# A nanobody on the helical face of an ESAT-6-like protein

The surface this nanobody covers is a stretch of helices on an ESAT-6-like protein from Corynebacterium. It is largely polar, rich in aspartate and glutamine, with a small hydrophobic patch of methionine and isoleucine. All structures and changes in binding here are computed, and none has been confirmed by measurement.

Target: MSQFKTEADVMRSTADHADNVNADVNREIDRIQDVAQSVRSSWEGRAQQSFDQLMIKYDDAQRRLTEALSDISNNIRDNAKNFENTDVTTTDNIDRIAATPGLAL

Starting nanobody: QVQLVESGGGLVQAGGSLRLSCAASGITGEIFRSAWYRQDPGKQRALVARIFSSGVTIYDDSVKGRFTISRDNAKNTVHLQMNSLKPEDTAVYYCNARLRGSPVEYWGQGTQVTVSS

Folding the sequences together gives this model.
């Protein structure tokens, strides 16, 4: 259709790839969490309490990373929509102008 | 499609107890972790308790010894037993879950807990 529509398709493909990276990152972080939890069982008392506080911070960082990756992919998709809407809007305006009787450009 | 539904909130006197429940439906894999969060007016949600599929539990310091998170795998239900409740425990409580290998966080709609003095 237009150069902007083709570029929007590339943007959406890139956003899909970013989502796949997000899933891969989350799987690797889950694997790390499994290891950390297995190590936790060998500690007791204050050491275990300190480890639990680190686990809370780690889990919160994972959540923030996952959200940031999702925001990146969503922003790319929003930009793709904006390119398509700008192209469509500009085309519609040109067609409407061309169809208006008596309009001199 | 995974859906989380909380129940068990309400009004209770200080020193009392409540048991929150979170039923999950549409599960197509292993729930890697479940959690309860609370939200105070004008603030971001804060972690209260978390349980991993391994059975490991993590609690915020303010609720240790008073709250207990548990999971019933047969019913896909997570519970928060809230004992020795204080007025400062008043908040909207949200159930949260994430499936293993998925980036998607699922949230319930929340249940109000109000502790009167």
């Amino acid at each position: 259709m237009s150069q902007f529509k083709t570029e929007a398709d590339v943007m959406r493909s890139t956003a899909d790839h970013a989502d796949n990276v997000n899933a891969d990152v989350n799987r690797e972080i889950d694997r790390i969490q499994d290891v950390a939890q297995s190590v936790r069982s060998s500690w007791e008392g204050r050491a275990q309490q300190s480890f639990d506080q680190l686990m809370i911070k780690y889990d919160d960082a994972q959540r923030r990373l996952t959200e940031a990756l999702s925001d990146i992919s969503n922003n790319i998709r929003d930009n793709a929509k904006n390119f398509e809407n700008t192209d469509v809007t500009t085309t519609d305006n040109i067609d409407r102008i061309a169809a208006t009787p008596g309009l001199a450009l | 499609q995974v859906q989380l539904v909380e129940s068990g909130g309400g009004l209770v006197q200080a020193g009392g107890s409540l048991r929150l429940s979170c039923a999950a439906s549409g599960i197509t894999g292993e729930i890697f972790r479940s959690a309860w969060y609370r939200q105070d007016p004008g603030k971001q949600r804060a972690l209260v308790a978390r349980i991993f599929s391994s059975g490991v539990t993590i609690y915020d310091d303010s609720v240790k010894g008073r709250f207990t998170i548990s999971r019933d795998n047969a019913k896909n239900t997570v519970h928060l037993q809230m004992n020795s409740l204080k007025p400062e425990d008043t908040a909207v409580y949200y159930c949260n879950a994430r499936l293993r290998g998925s980036p998607v966080e699922y949230w319930g709609q929340g249940t109000q807990v109000t502790v009167s003095s």

Residues are numbered sequentially along each chain, not by an antibody scheme. Each round makes replacements in the baseline, the best design so far, and is compared with it.

## CDR1 and the surrounding loops

Round 1 makes R33H in CDR1, where the binder's Arg33 packs against the target's Asp59 and forms a salt bridge with it. Predicted binding is unchanged, and the baseline stays. Histidine only grazes Asp59, so this bridge seems dispensable, perhaps because the binder's Arg50 pairs with the same carboxylate.

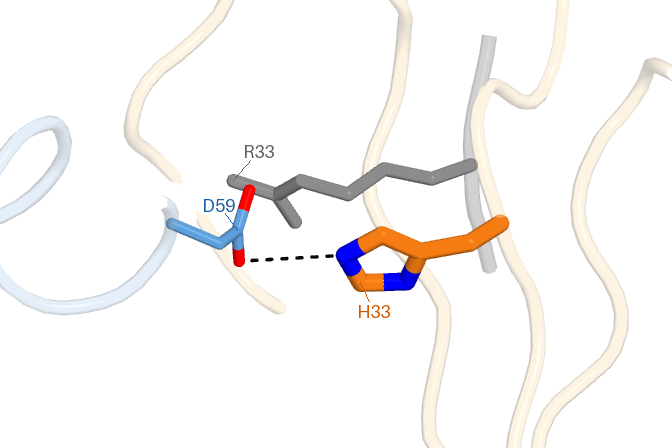
R33H beside Asp59, with the old side chain in gray, the new one in orange and target residues in blue. In every panel, a dashed line is a polar contact in that particular model; the description keeps to bonds found in a majority of the models.

Round 2 tries I58Y+R100K+P103G. Ile58 in CDR2 rests on the target's Met55 and Ile56; in CDR3, Arg100 pairs with target Asp34 and Pro103 lies against target Asn22 and Ala23. Predicted affinity is lower. The variant cannot be placed reliably, and added bulk, a shorter cation or a looser loop could each be responsible.

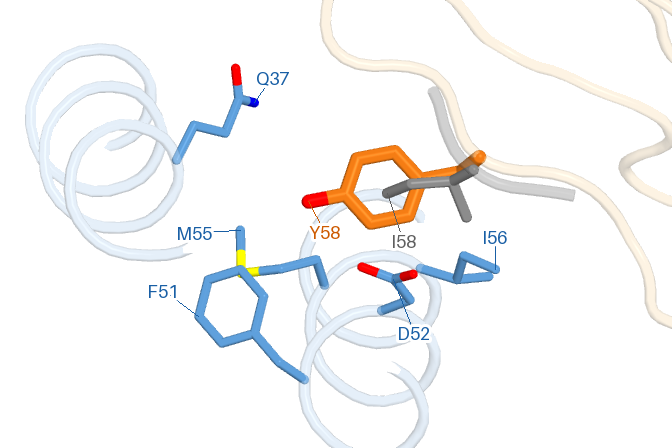
I58Y with the target's Asp52, Met55 and Ile56.

In round 3, F32R replaces a CDR1 ring that packs on the target's Asp30 and Gln33. The predicted effect is negative, and the binding position becomes uncertain. Despite the acids nearby, a flexible cation is probably a poor substitute for a flat packing surface.

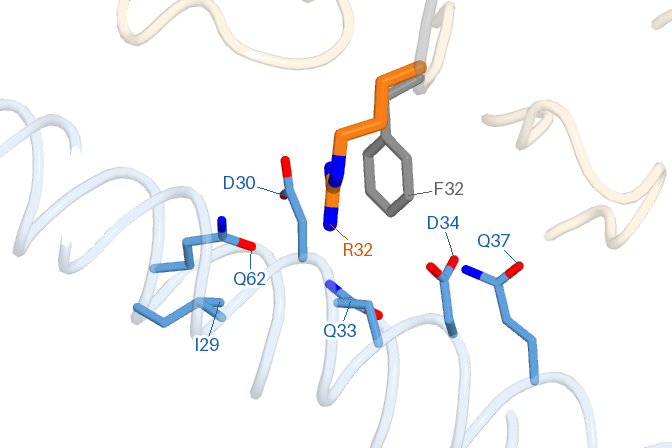
F32R, laid onto the earlier design's pose, near the target's Asp30, Gln33 and Asp34.

Round 4 combines F32W+R50P+S102N. Phe32 lies on target Asp30 and Gln33, Arg50 in CDR2 bridges to target Asp59, and Ser102 in CDR3 brushes target Asn26. Predicted binding holds level, so none is adopted. Trp32 keeps the packing and hydrogen-bonds to target Asp34, while Pro50 and Asn102 make no lasting contact. The binder's Arg98 also reaches target Gln62, and Pro103 meets target Asn26, so gains may be offsetting losses.

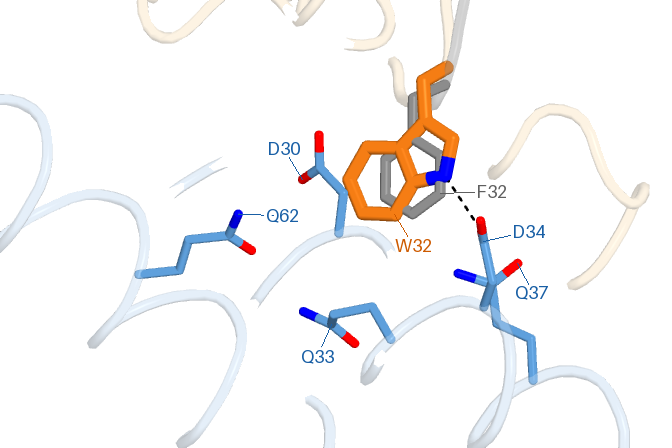
F32W among the target's Asp30, Gln33, Asp34 and Gln37.

Round 5, Y59F, removes the hydroxyl from a CDR2 tyrosine that only skims the target's Ile56. The predicted effect is neutral, and the baseline stands. Phenylalanine is just as peripheral, suggesting that the hydroxyl contributes little.

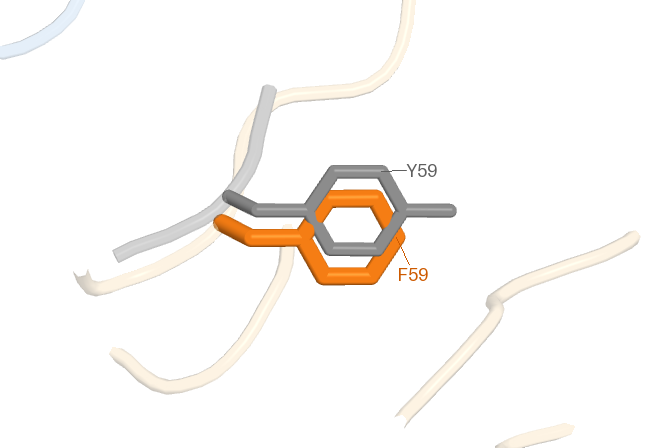
Y59F, with no target residue close enough to be drawn.

Round 6, F32Y, adds a hydroxyl to the ring lying on target Asp30 and Gln33. Predicted binding is improved, and Tyr32 enters the baseline. It extends the packing to target Asp34 and hydrogen-bonds to Asp34, Gln37 and the backbone of Asp30. The likely advantage is that a hydroxyl both donates and accepts hydrogen bonds, engaging this polar surface while the ring stays in place.

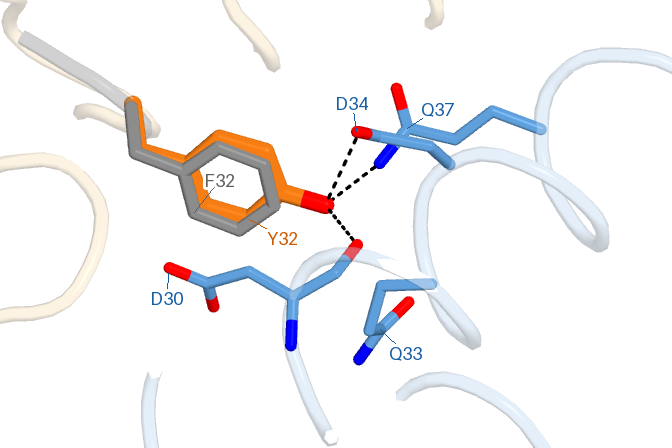
F32Y with the target's Asp30, Gln33, Asp34 and Gln37.

## CDR2 and the tip of CDR3

Round 7 makes V56A+T57I+I58L in CDR2. Val56 packs on the target's Gln37, Thr57 is in marginal contact with target Arg40, and Ile58 lies across target Asp52, Met55 and Ile56. The variant is expected to be a weaker binder. All three new residues keep the same partners, so the contacts do not explain the loss.

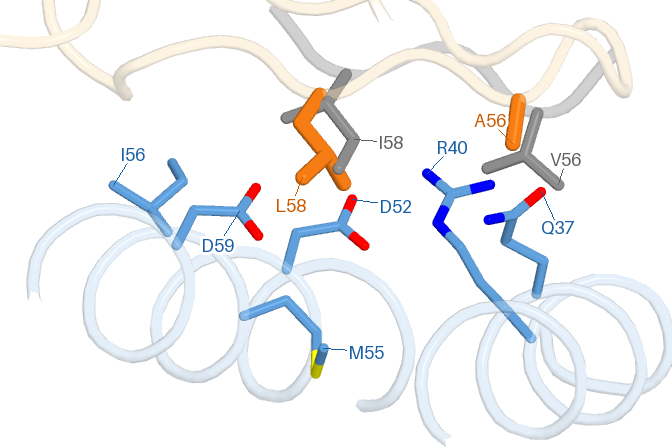
V56A and I58L facing the target's Gln37, Asp52, Met55 and Ile56.

Round 8 tests F52Y+I58K+G101H. Phe52 packs on the target's Gln33, Gln37 and Met55, Ile58 covers the hydrophobic patch, and the backbone of Gly101 hydrogen-bonds to target Asp30. Predicted affinity is far lower, and no dependable arrangement emerges. A charge on the hydrophobic patch or a side chain crowding the glycine turn could be costly, but neither is tested alone.

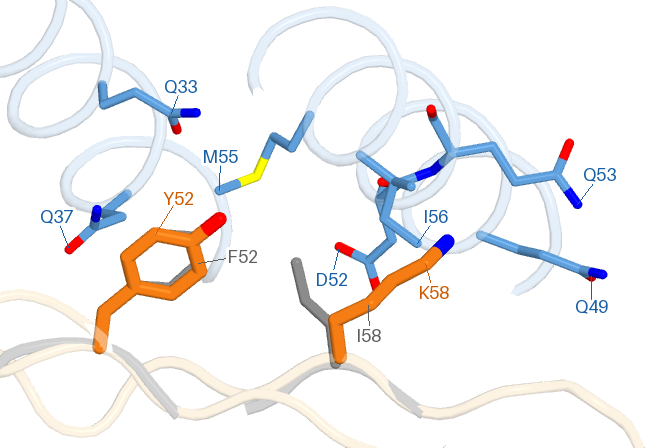
F52Y and I58K, laid onto the earlier design's pose, near the target's Gln33, Gln37, Met55 and Ile56.

In round 9, R100Y replaces the arginine that forms a salt bridge with the target's Asp34. This is predicted to diminish binding, and the complex is no longer modelled with confidence. Tyrosine cannot supply the charge, which suggests that this ion pair helps anchor CDR3.

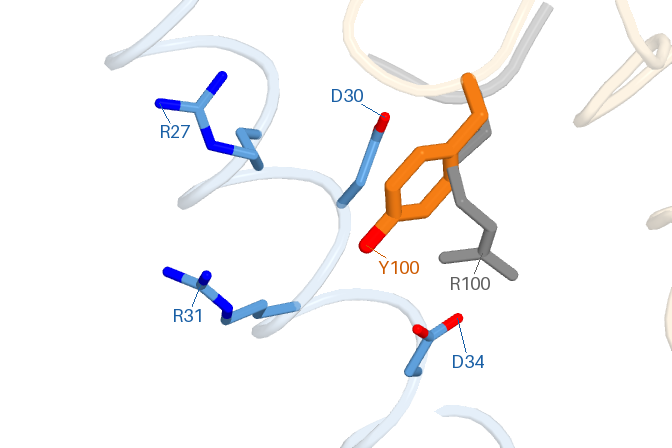
R100Y near the target's Arg27, Asp30, Arg31 and Asp34.

Round 10 brings Y32F+F52Y+R100S. Tyr32 and Arg100 both engage the target's Asp34, and Phe52 sits against target Gln33, Gln37 and Met55. Predicted binding is sharply reduced. Without a trustworthy structure the cause is uncertain, but removing both the hydroxyl and the cation from Asp34 would fit rounds 6 and 9.

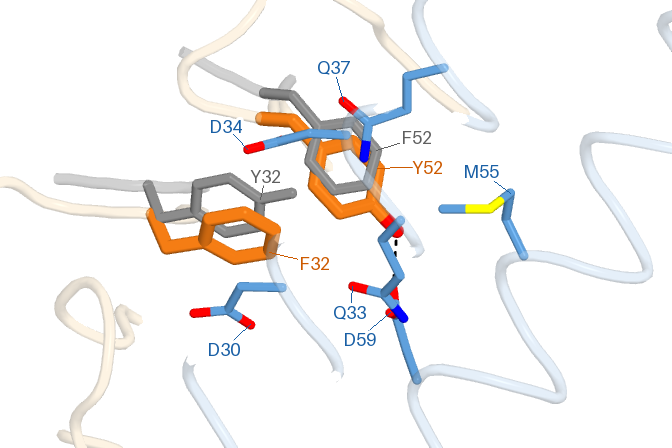
Y32F and F52Y with the target's Asp30, Gln33, Asp34, Gln37 and Met55.

Round 11 is R33T+F52V+T57H, altering the bridge to target Asp59, the ring on target Gln33, Gln37 and Met55, and a glancing contact with target Arg40. The predicted effect is strongly negative, leaving the nanobody's placement unresolved. Valine may be too small to fill the ring's space, though the other replacements could share the blame.

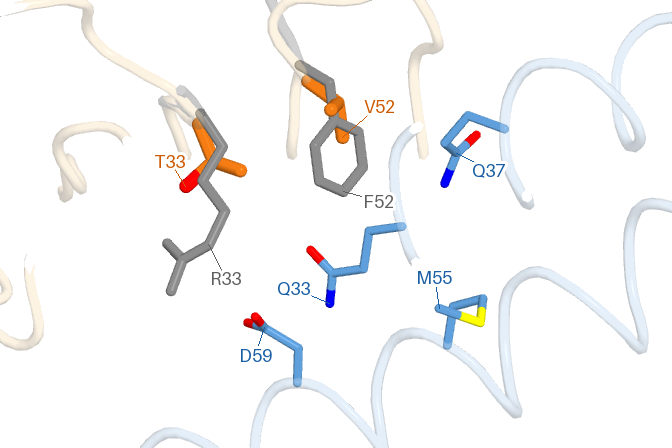
F52V and R33T near the target's Gln33, Gln37, Met55 and Asp59.

Round 12, S54D, changes a CDR2 serine that hydrogen-bonds to the target's Gln37. A much weaker binder is expected, and no convincing complex is found. Aspartate cannot donate a hydrogen bond as serine does, and its charge is probably unwelcome beside an already acidic surface.

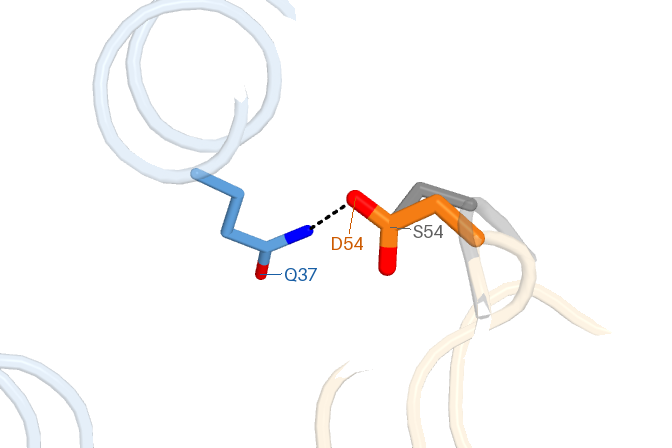
S54D next to the target's Gln37.

## The flanks of CDR3 and the acidic residues

Round 13 makes E105F in CDR3, where Glu105 lies just within reach of the target's Arg63. Predicted binding is reduced. Yet Phe105 packs on target Gln62, Arg63 and Thr66, and the binder's Arg33 gains hydrogen bonds to target Gln33 and Gln62. These contacts do not account for the result, a reminder that touching more surface need not help.

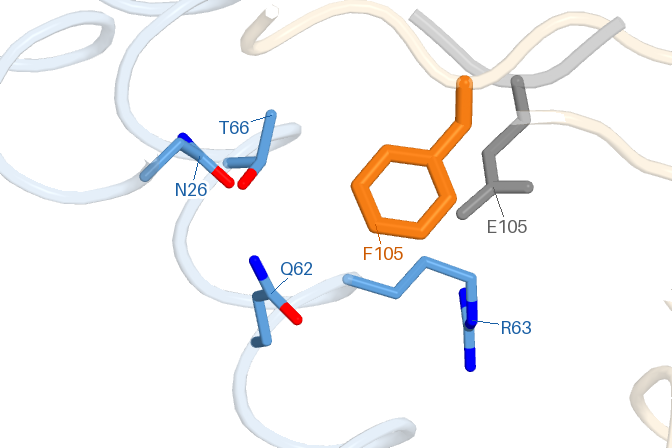
E105F against the target's Gln62, Arg63 and Thr66.

Round 14 joins R33H+F52Y+E105R. Arg33 pairs with the target's Asp59, Phe52 packs on target Gln33, Gln37 and Met55, and Glu105 hardly reaches target Arg63. The set is predicted to boost binding, and all three are carried forward.

Arg105 forms a salt bridge with target Asp59, hydrogen-bonds to its backbone and packs on Arg63. His33 packs on and hydrogen-bonds to the same aspartate, while Tyr52 rests on target Gln37 and Met55. Elsewhere, Arg98 gains a bond to target Gln62 and Pro103 leaves target Asn22. Arg105 plausibly takes over the charge pairing of Arg33, but no replacement can be credited alone. Evidently F52Y, present in rounds 8 and 10, is acceptable in other company.

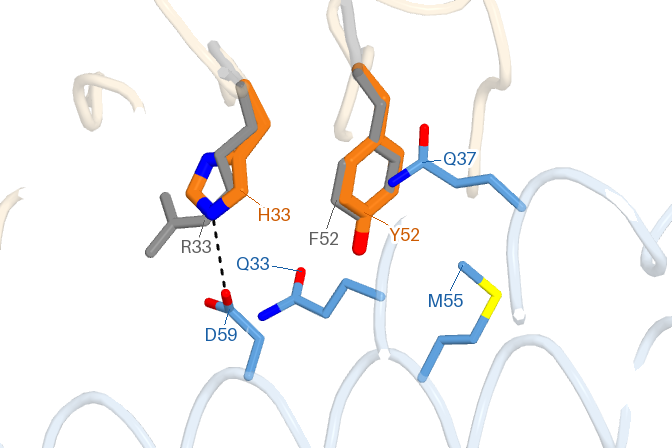
F52Y and R33H with the target's Gln33, Gln37, Met55 and Asp59.

In round 15, R98K shortens a CDR3 residue that bridges to the target's Asp30 and hydrogen-bonds to target Gln62. Predicted affinity is higher, and Lys98 joins the baseline. It keeps the salt bridge but releases Gln62. Pro103 regains target Asn22, while His33 loses its packing on target Asp59 and Arg105 its backbone bond there. The smaller cation may let the loop settle better, although the contacts give no clear explanation.

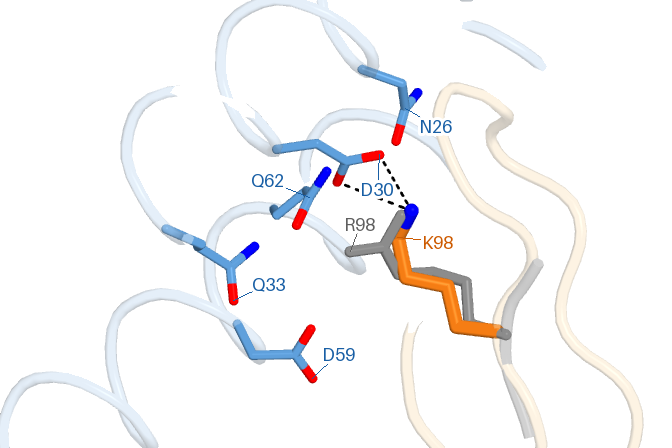
R98K among the target's Asn26, Asp30, Gln33 and Gln62.

## CDR2 between the glutamines and the methionine

Round 16 tries Y52K. In the current baseline, Tyr52 hydrogen-bonds to the target's Gln33 and packs on target Gln37 and Met55. Predicted binding is greatly reduced. Lysine only brushes the glutamines, Tyr32 and Ser54 both lose their bonds to Gln37, and Tyr32 loses one to the target's Asp34 backbone. The ring therefore seems to support its neighbours as well as making its own contacts.

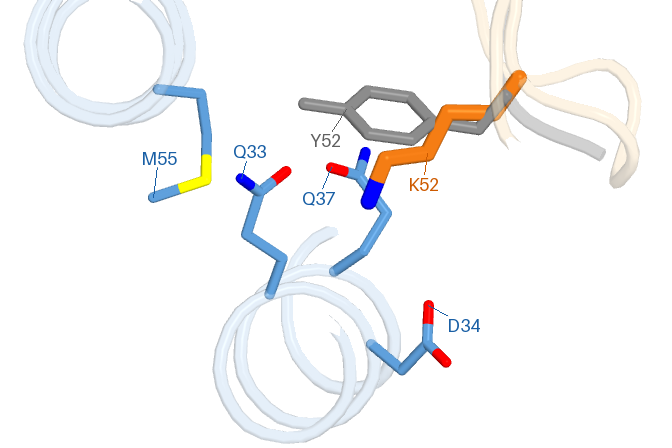
Y52K near the target's Gln33, Asp34, Gln37 and Met55.

Round 17, Y52W, enlarges that same ring against target Gln33, Gln37 and Met55. The predicted effect is negative. Tryptophan keeps tyrosine's contacts and Arg105 gains a bond to target Gln62, but the binder's Ile58 comes away from Met55. The larger ring may be displacing it from the hydrophobic patch.

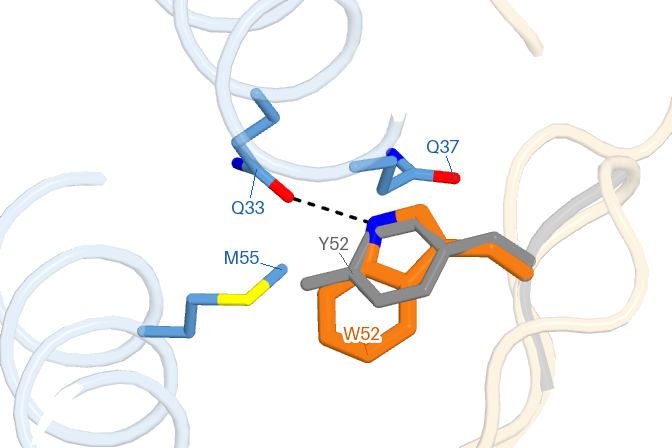
Y52W with the target's Gln33, Gln37 and Met55.

## What this surface asks of a binder

The best design is the baseline from round 15, carrying F32Y+R33H+F52Y+R98K+E105R. It is expected to be a much stronger binder than the starting nanobody, though its modelled interface is only moderately certain.

Final nanobody: QVQLVESGGGLVQAGGSLRLSCAASGITGEIYHSAWYRQDPGKQRALVARIYSSGVTIYDDSVKGRFTISRDNAKNTVHLQMNSLKPEDTAVYYCNAKLRGSPVRYWGQGTQVTVSS

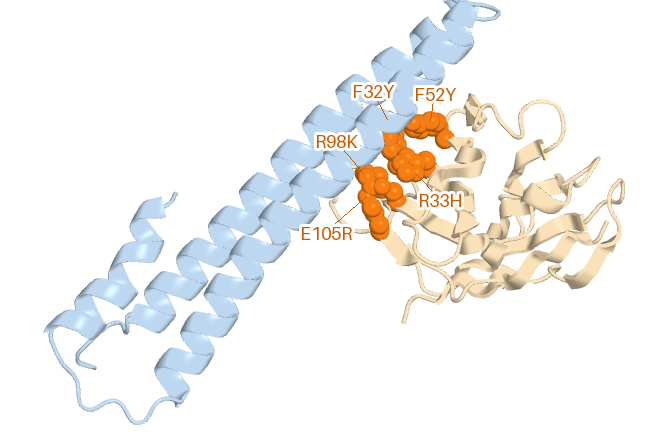
The final complex, with the target in pale blue, the binder in pale orange and the side chains that differ from the start as orange spheres.

The predictions favor a cation for each of the target's exposed aspartates: Lys98 for Asp30, Arg100 for Asp34, and Arg50 and Arg105 for Asp59, where His33 adds a hydrogen bond. Around the target's Gln33 and Gln37, they favor tyrosine at binder position 32, a ring of phenylalanine or tyrosine size at 52, and a small neutral donor such as serine at 54. Ile58 on the hydrophobic patch and Gly101 and Pro103 in CDR3 seem worth keeping, although they are only ever replaced in combinations.

The predictions argue against trading the binder's rings at 32 and 52 for cations, oversizing 52, placing an acid at 54, removing the charge at 100, or putting phenylalanine at 105.